Substitutions in a nanobody against a DUF4430 domain-containing protein

Target, a DUF4430 domain-containing protein from Entelegynae: MRVQYSLNIGDEKDIVHTIFLRVPGNITVFEVMQLAQDADAKYKFQGKKMREQLLIYDIAGITNDFEDGKFWLLYVGKDAESMRYTNESPDKIALQDGTHIVMWYKKAHI

Starting nanobody, numbered sequentially along the chain: QVQLQESGGGLVQAGGSLRLSCAKSGRDFSISVMGWFRQAPGKEREFVAAILLGQDFTNYADSVKGRFTILRDKGMNTAYLQMNSLEPEDTAVYYCAAAEEVRLRRSEADFWGQGTQVTVSS

A model of the two together, with the target as the first chain:
């Protein structure tokens, strides 16, 4: 199964990193993130389980910032134009061949 | 299409408390923010509180800080507004709002509830 996993950093995508992976079938977004960090240390991440949800709070040494309202947010889609935000836990999101995964570090404007 | 259903409004004496609830229809993981706005007679609709679901990052209007608390259920399908130390100036129709974008300020919302009346008597 082929997947694309990108890190977008900044509201204007100031920095974008992309990795292409060939992965086993029947795996989750979380397992892809684990395979990516094993393949390239740039994708190293930290997560914690909170209220039955797996929260990813650090990728590549960039940490969620509650003071400035900046967070790693998950988007999933079949291509760049079909990317959709989801707050579903990464360990519960199953993938299809050709799925694009984006973790986007950006400001919440609330 | 997401639908929002408010409940919990009513009449309360000054100094009292109320809790508003807003349930969104179905299980939908695409809503990033839920929040509350209010509109008093003769005034424009104003922001009250918002929560980024999942991250639980919150923001409040200055006029309600310390008195109001926004909360959500475990399933991220219901937002609550706990209103304590209510004042007559809090009298308004309270509207639930939701957004798919990570933005819910200045009446920018994708979905709105029908509103629930809160009346605070002196």
């Amino acid at each position: 199964m082929r997947v694309q996993y990108s890190l977008n950093i900044g509201d204007e995508k100031d920095i974008v990193h992309t990795i292409f992976l060939r992965v086993p079938g029947n795996i989750t977004v979380f397992e892809v993130m684990q395979l990516a960090q094993d393949a390239d240390a740039k994708y190293k991440f930290q997560g914690k389980k909170m209220r039955e949800q797996l929260l990813i709070y650090d990728i590549a040494g960039i940490t969620n910032d509650f003071e400035d309202g900046k967070f790693w947010l998950l988007y999933v889609g079949k291509d760049a134009e079909s990317m959709r935000y989801t707050n579903e836990s990464p360990d519960k999101i199953a993938l299809q061949d050709g799925t694009h995964i984006v973790m986007w570090y950006k400001k919440a404007h609330i | 299409q997401v639908q929002l259903q408010e409940s919990g409004g009513g009449l309360v004496q000054a100094g009292g408390s109320l809790r508003l609830s807003c349930a969104k229809s179905g299980r939908d993981f695409s809503i990033s923010v839920m929040g509350w706005f209010r509109q008093a007679p003769g005034k424009e609709r104003e922001f009250v509180a918002a929560i980024l679901l999942g991250q639980d990052f919150t923001n409040y209007a200055d006029s309600v800080k310390g008195r109001f608390t926004i909360l959500r259920d475990k399933g991220m399908n219901t937002a609550y507004l706990q209103m304590n130390s209510l004042e007559p100036e809090d009298t308004a129709v309270y509207y639930c709002a939701a957004a798919e974008e990570v933005r819910l300020r200045r009446s920018e919302a994708d979905f709105w509830g029908q509103g629930t009346q809160v009346t605070v008597s002196s």

All structures and binding outcomes here are computed, not measured.

1. The binder's F29, in CDR1, lies against target N87 and E88 and shares a backbone hydrogen bond with N87. Its R103, in CDR3, rests on target H109. Are F29S and R103V worth making? Prediction: not for binding; no change is expected. S29 only grazes N87, while V103 still meets H109. A new backbone bond from binder L53 to target Y85 may offset the lost ring. The starting design stays.

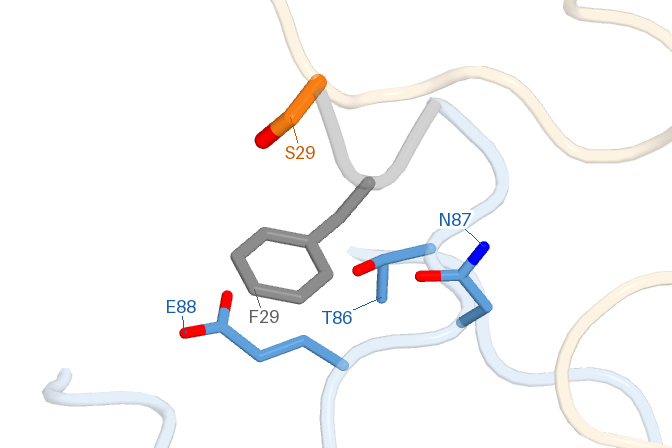
F29S beside target T86, N87 and E88, with the old side chain gray, the new one orange and target residues blue. In every panel, a dashed line is a polar contact in that particular model; the discussion ignores those that don't recur across predictions.

2. In CDR2, N59 touches target I110 and hydrogen-bonds to its backbone. What is the effect on binding of N59Q with R103V, again beside target H109? Prediction: positive. Q59 and V103 keep those neighbors, but the bond to I110 goes, as does one from binder Q55 to target N64. The contacts do not explain the gain. Both substitutions are carried forward.

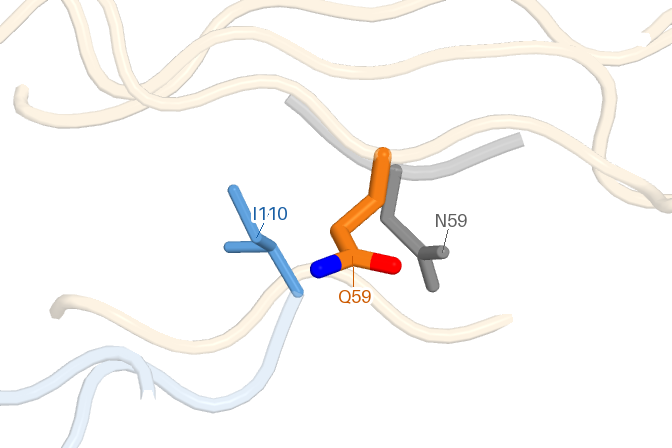
N59Q beside target I110.

3. The binder's L104 pairs backbone to backbone with target H109, which its R105 only brushes. Will L104P and R105K let the binder engage more strongly? Prediction: no, less strongly. P104 loses the pairing, and K105 finds no lasting partner. Proline lacks an amide hydrogen and restricts the backbone, making it the likelier cause. Neither is kept.

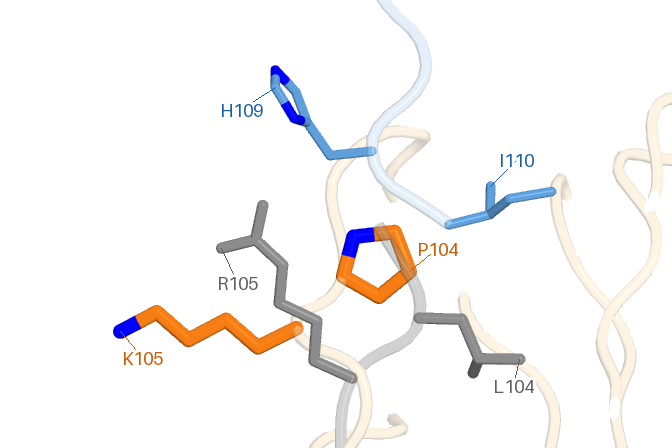
L104P and R105K near target H109 and I110.

4. S32 in CDR1 sits against target Y85, and G54 in CDR2 skims target M50, L55 and N87. What affinity change is expected from S32A and G54L? Prediction: an increase. A32 stays on Y85, and L54 settles against target Q53, L55 and N87, while binder R72 leaves the like-charged target R51 and K74 approaches it. Leucine plausibly fills space that glycine left empty, though alanine may also contribute. This becomes the best design so far.

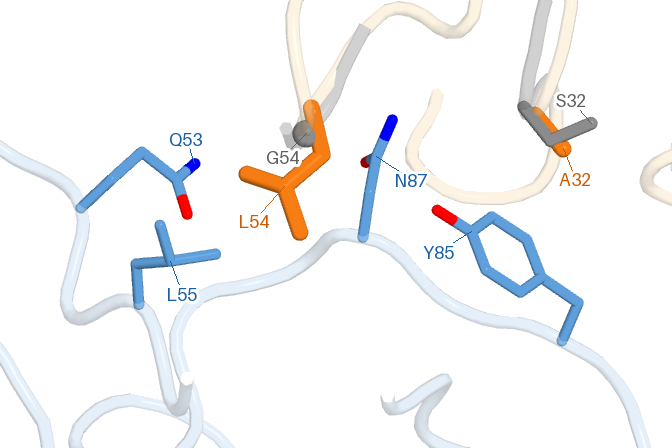
G54L and S32A with target Q53, L55, Y85 and N87.

5. The binder's F29 holds target N87 and E88, and its Q55 in CDR2 leans on target F71. Are F29L and Q55E worthwhile? Prediction: probably not; binding should fall. L29 loses its hold, although binder S30 picks up target Y85 and T86. E55 remains on F71, where a charge may be poorly accommodated. Both are dropped.

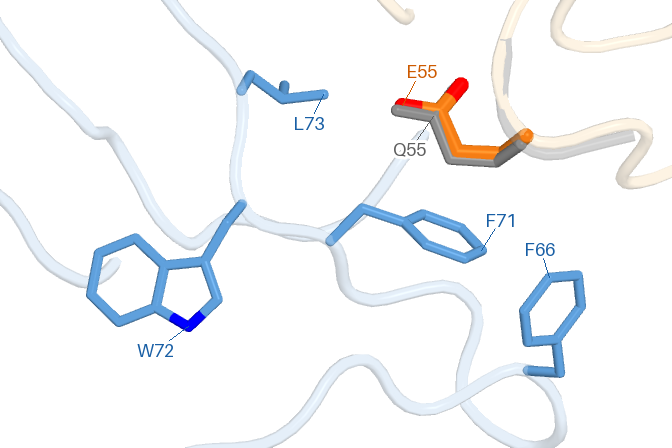
Q55E with target F66, F71, W72 and L73.

6. The binder's V103 rests on target H109, and its R105 makes only glancing contact there. How do V103E and R105D affect binding? Prediction: neutral. E103 still touches H109, and D105 has no consistent contact. Charge seems to matter little at these positions. The best design so far is unchanged.

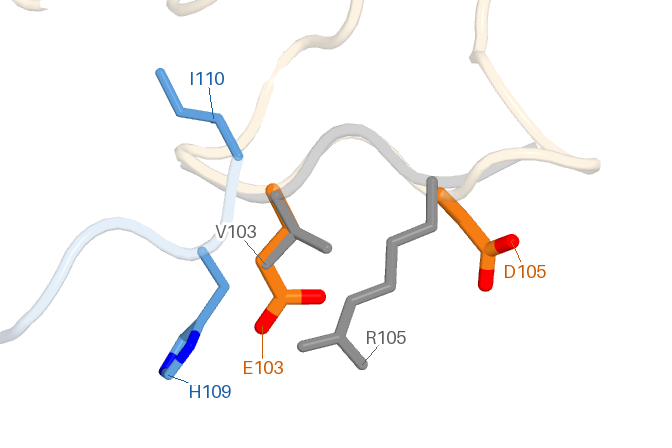
V103E and R105D near target H109 and I110.

7. With binder F29 on target N87 and E88, and R105 at the fringe of target H109, will F29L and R105Y strengthen the interaction? Prediction: no, they weaken it. L29 retains both contacts this time, and Y105 hardly reaches H109. Binder M76 leaves target Q53, while binder L52 gains target A108 and I110. These shifts offer no clear explanation. The pair is discarded.

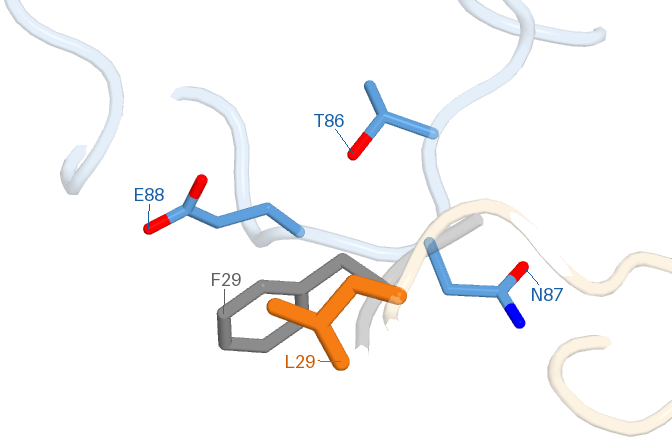
F29L with target T86, N87 and E88.

8. In CDR1, A32 lies against target Y85, near F29 on target N87 and E88. What should F29L and A32D do to affinity? Prediction: a large decrease. D32 hydrogen-bonds to Y85 and N87, but L29 loses its contacts. The drop exceeds those in the earlier F29L trials, which suggests that stripping water from the aspartate costs more than its bonds repay. Neither is retained.

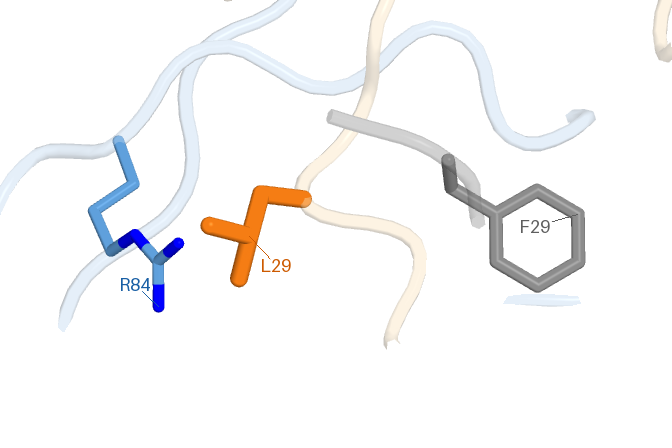
F29L with target R84, the old binder laid onto the new pose.

9. The binder's Q55 touches target F71, and its E100 in CDR3 just brushes target Y85. Is it worth trying Q55W and E100R? Prediction: probably, yes; a gain is expected. W55 spreads across target L55, I56, Y57, N64 and F71 and hydrogen-bonds to the backbone of target W72. R100 remains marginal, and binder V102 adds target K106. The indole, a broad nonpolar surface with a hydrogen-bond donor, is the likely source, although it is not tested alone. Both substitutions join the best design so far.

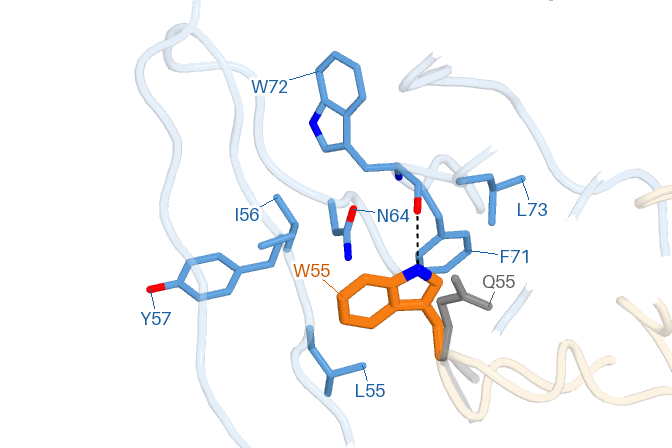
Q55W among target L55, I56, Y57, N64, F71, W72 and L73.

10. A50 and Q59 in CDR2 both touch target I110. What effect do A50S and Q59I have on binding? Prediction: neutral. Both new residues keep the contact, and S50 adds a hydrogen bond to the I110 backbone, perhaps merely replacing one to water. Neither is adopted.

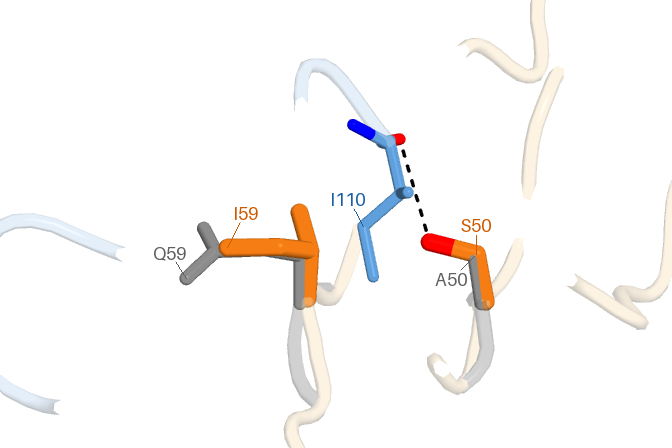
A50S and Q59I around target I110.

11. The binder's F29 meets target N87 and E88, and its A32 meets target Y85. Will F29S and A32L give a stronger hold? Prediction: no, a weaker one. S29 keeps those contacts and bonds to target T86, and L32 reaches target L73 as well as Y85. However, binder I31 and L54 lose N87, and binder V102 loses L73. The bulkier residue at 32 may displace its neighbors. The pair is set aside.

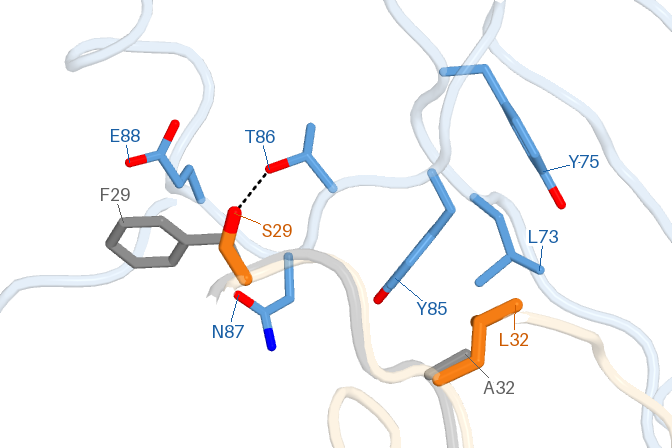
F29S and A32L with target L73, Y75, Y85, T86, N87 and E88.

12. Near W55, with its broad patch and bond to target W72, the binder's F57 covers target F66, G69, F71, A108 and I110. What affinity change is expected for W55F with F57S? Prediction: a decrease. F55 touches target L55, F66, F71 and L73, but its ring cannot donate the hydrogen bond. S57 retains only F71. Shrinking both side chains probably leaves this hydrophobic surface less well covered, so W55 and F57 stay.

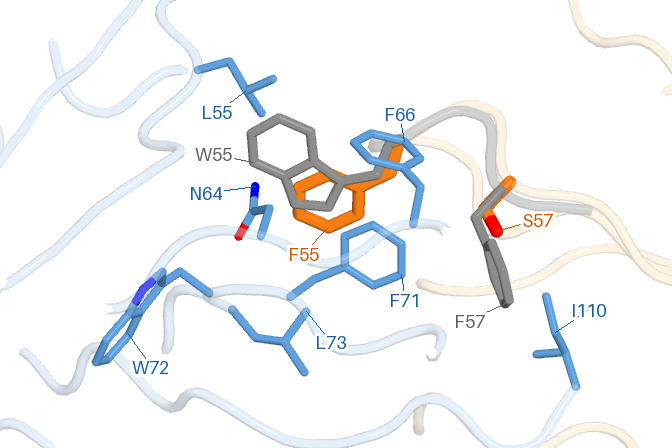
W55F and F57S with target L55, N64, F66, F71, W72, L73 and I110.

13. The binder's A32 rests on target Y85, and its L53 in CDR2 skims target N87. Are A32S and L53Y worth making? Prediction: probably not; binding should fall sharply. S32 stays on Y85. Y53 bonds to target Q53 and lies against N87, while binder L54 loses target Q53, L55 and N87. Tyrosine seems to take that leucine's place, though the return to serine may also cost something. Neither is kept.

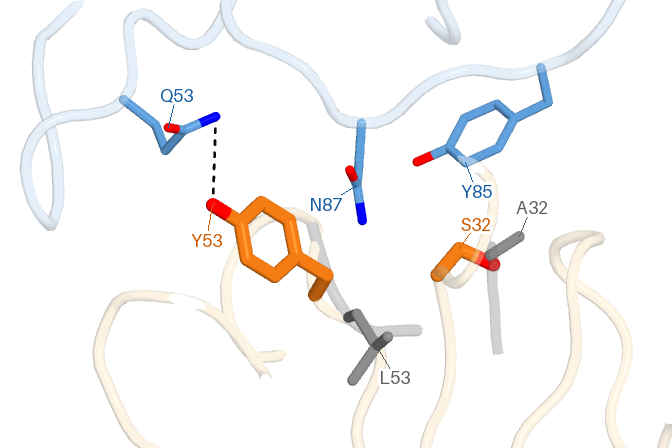
L53Y and A32S with target Q53, Y85 and N87.

14. Target Y85 touches binder A32 and, faintly, binder R100. What do A32N and R100K do to binding? Prediction: negative. The new residues meet Y85 much as before, but binder L54 loses target N87, and binder V102 loses target L73 and K106. This resembles the A32L trial, again suggesting little room at 32. Both are dropped.

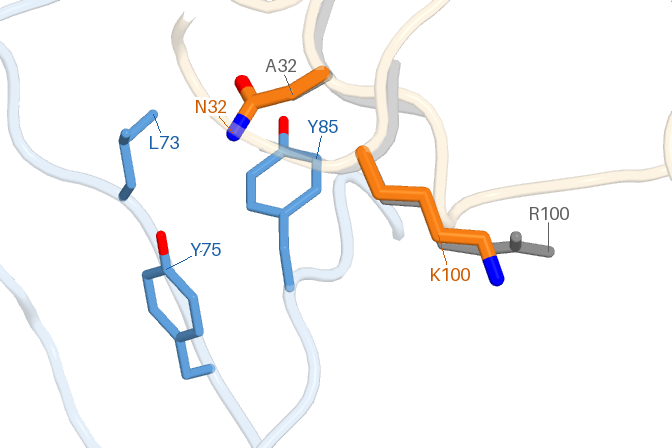
A32N and R100K with target L73, Y75 and Y85.

15. The binder's L54 lies on target Q53, L55 and N87. Its V102 in CDR3 fits against target L73, K106 and A108 and pairs with the H109 backbone. Will L54I and V102I make it engage more strongly? Prediction: no, about as strongly. All these contacts survive, so similar branched hydrophobic residues appear to serve equally well. The best design so far stands.

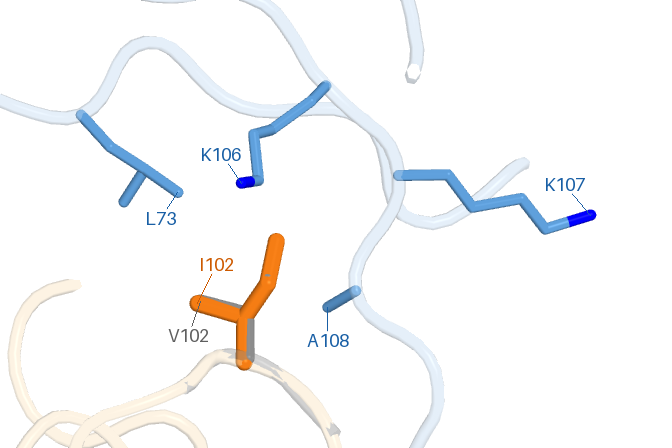
V102I with target L73, K106, K107 and A108.

16. The backbone of I31 in CDR1 bonds to target N87, which binder L53 only grazes. How should I31D and L53W change affinity? Prediction: a decrease. D31 keeps the bond, W53 rests on N87, and binder E101 gains target Y75. But binder W55 loses its bond to target W72, and binder M76 leaves N87. As with tyrosine, a large ring at 53 may unsettle CDR2, though the added charge could contribute. Neither is carried forward.

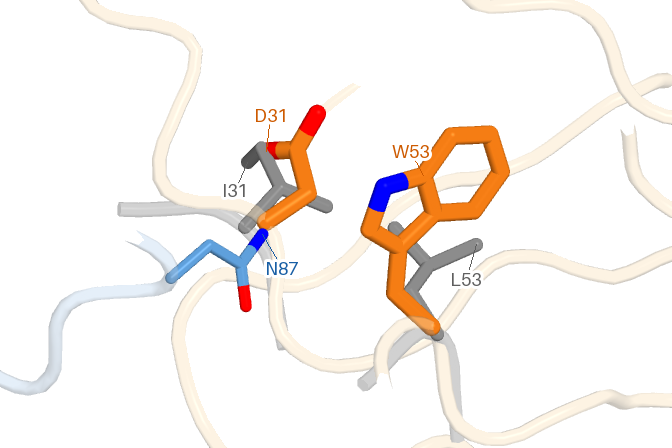
I31D and L53W beside target N87.

17. L52 in CDR2 touches target F71, and binder V102 meets target L73, K106, A108 and H109. Are L52M and V102T worthwhile? Prediction: probably not; weaker binding is expected. M52 stays on F71, but T102 loses L73 and K106, and binder W55 loses its bond to target W72. Since the isoleucine variant holds up, threonine's hydroxyl may be too polar for this spot, though methionine could share the blame. Both are discarded.

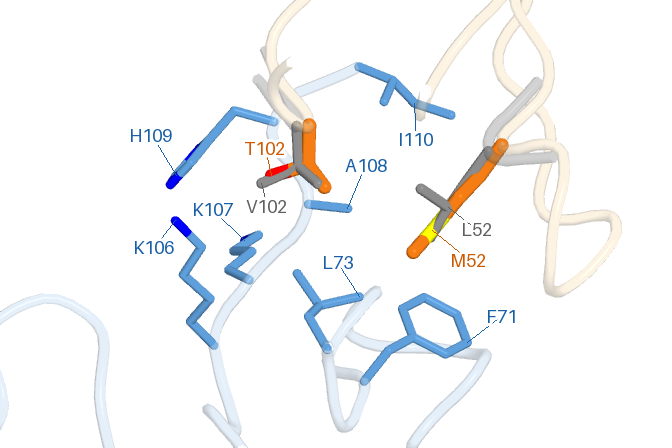
V102T and L52M with target F71, L73 and K106 through I110.

The best design overall comes from trial 9 and carries S32A, G54L, Q55W, N59Q, E100R and R103V. Its interface is modelled with confidence, and it is predicted to bind far better than the starting nanobody.

Final sequence: QVQLQESGGGLVQAGGSLRLSCAKSGRDFSIAVMGWFRQAPGKEREFVAAILLLWDFTQYADSVKGRFTILRDKGMNTAYLQMNSLEPEDTAVYYCAAAREVVLRRSEADFWGQGTQVTVSS

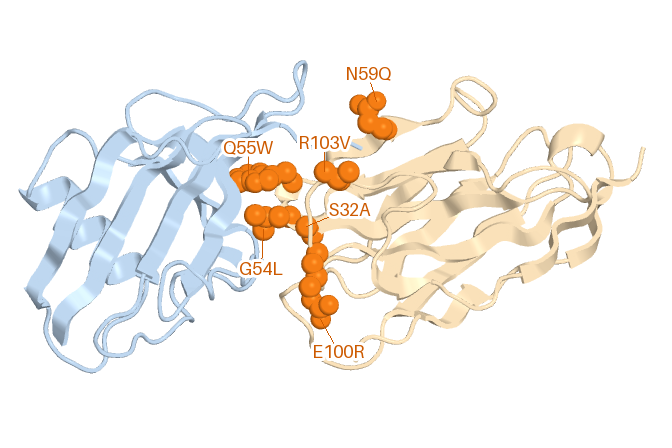
The final complex, with the target pale blue, the binder pale orange and side chains that differ from the start shown as orange spheres.

The predictions favor a binder that covers the surface around target F71 with aromatic residues: tryptophan at binder position 55, also bonding to the target W72 backbone, and phenylalanine at 57, reaching target I110. They favor leucine or isoleucine at binder 54, against target Q53, L55 and N87, and valine or isoleucine at 102, against target L73, K106 and A108. Backbone bonds complete the interface, from binder 29 and 31 to target N87 and from binder 102 and 104 to target H109. Alanine suits binder 32 beside target Y85, and no variant replacing binder F29 comes out ahead. Binder positions 50, 59, 103 and 105 appear more tolerant.

Because substitutions come in pairs, the cautions are inferences. The predictions argue against larger or charged residues at binder 32, large rings at 53, glutamate at 55, shrinking 55 and 57 together, a polar residue at 102 and proline at 104. Extra hydrogen bonds are no guarantee of a predicted gain, especially when existing contacts are lost.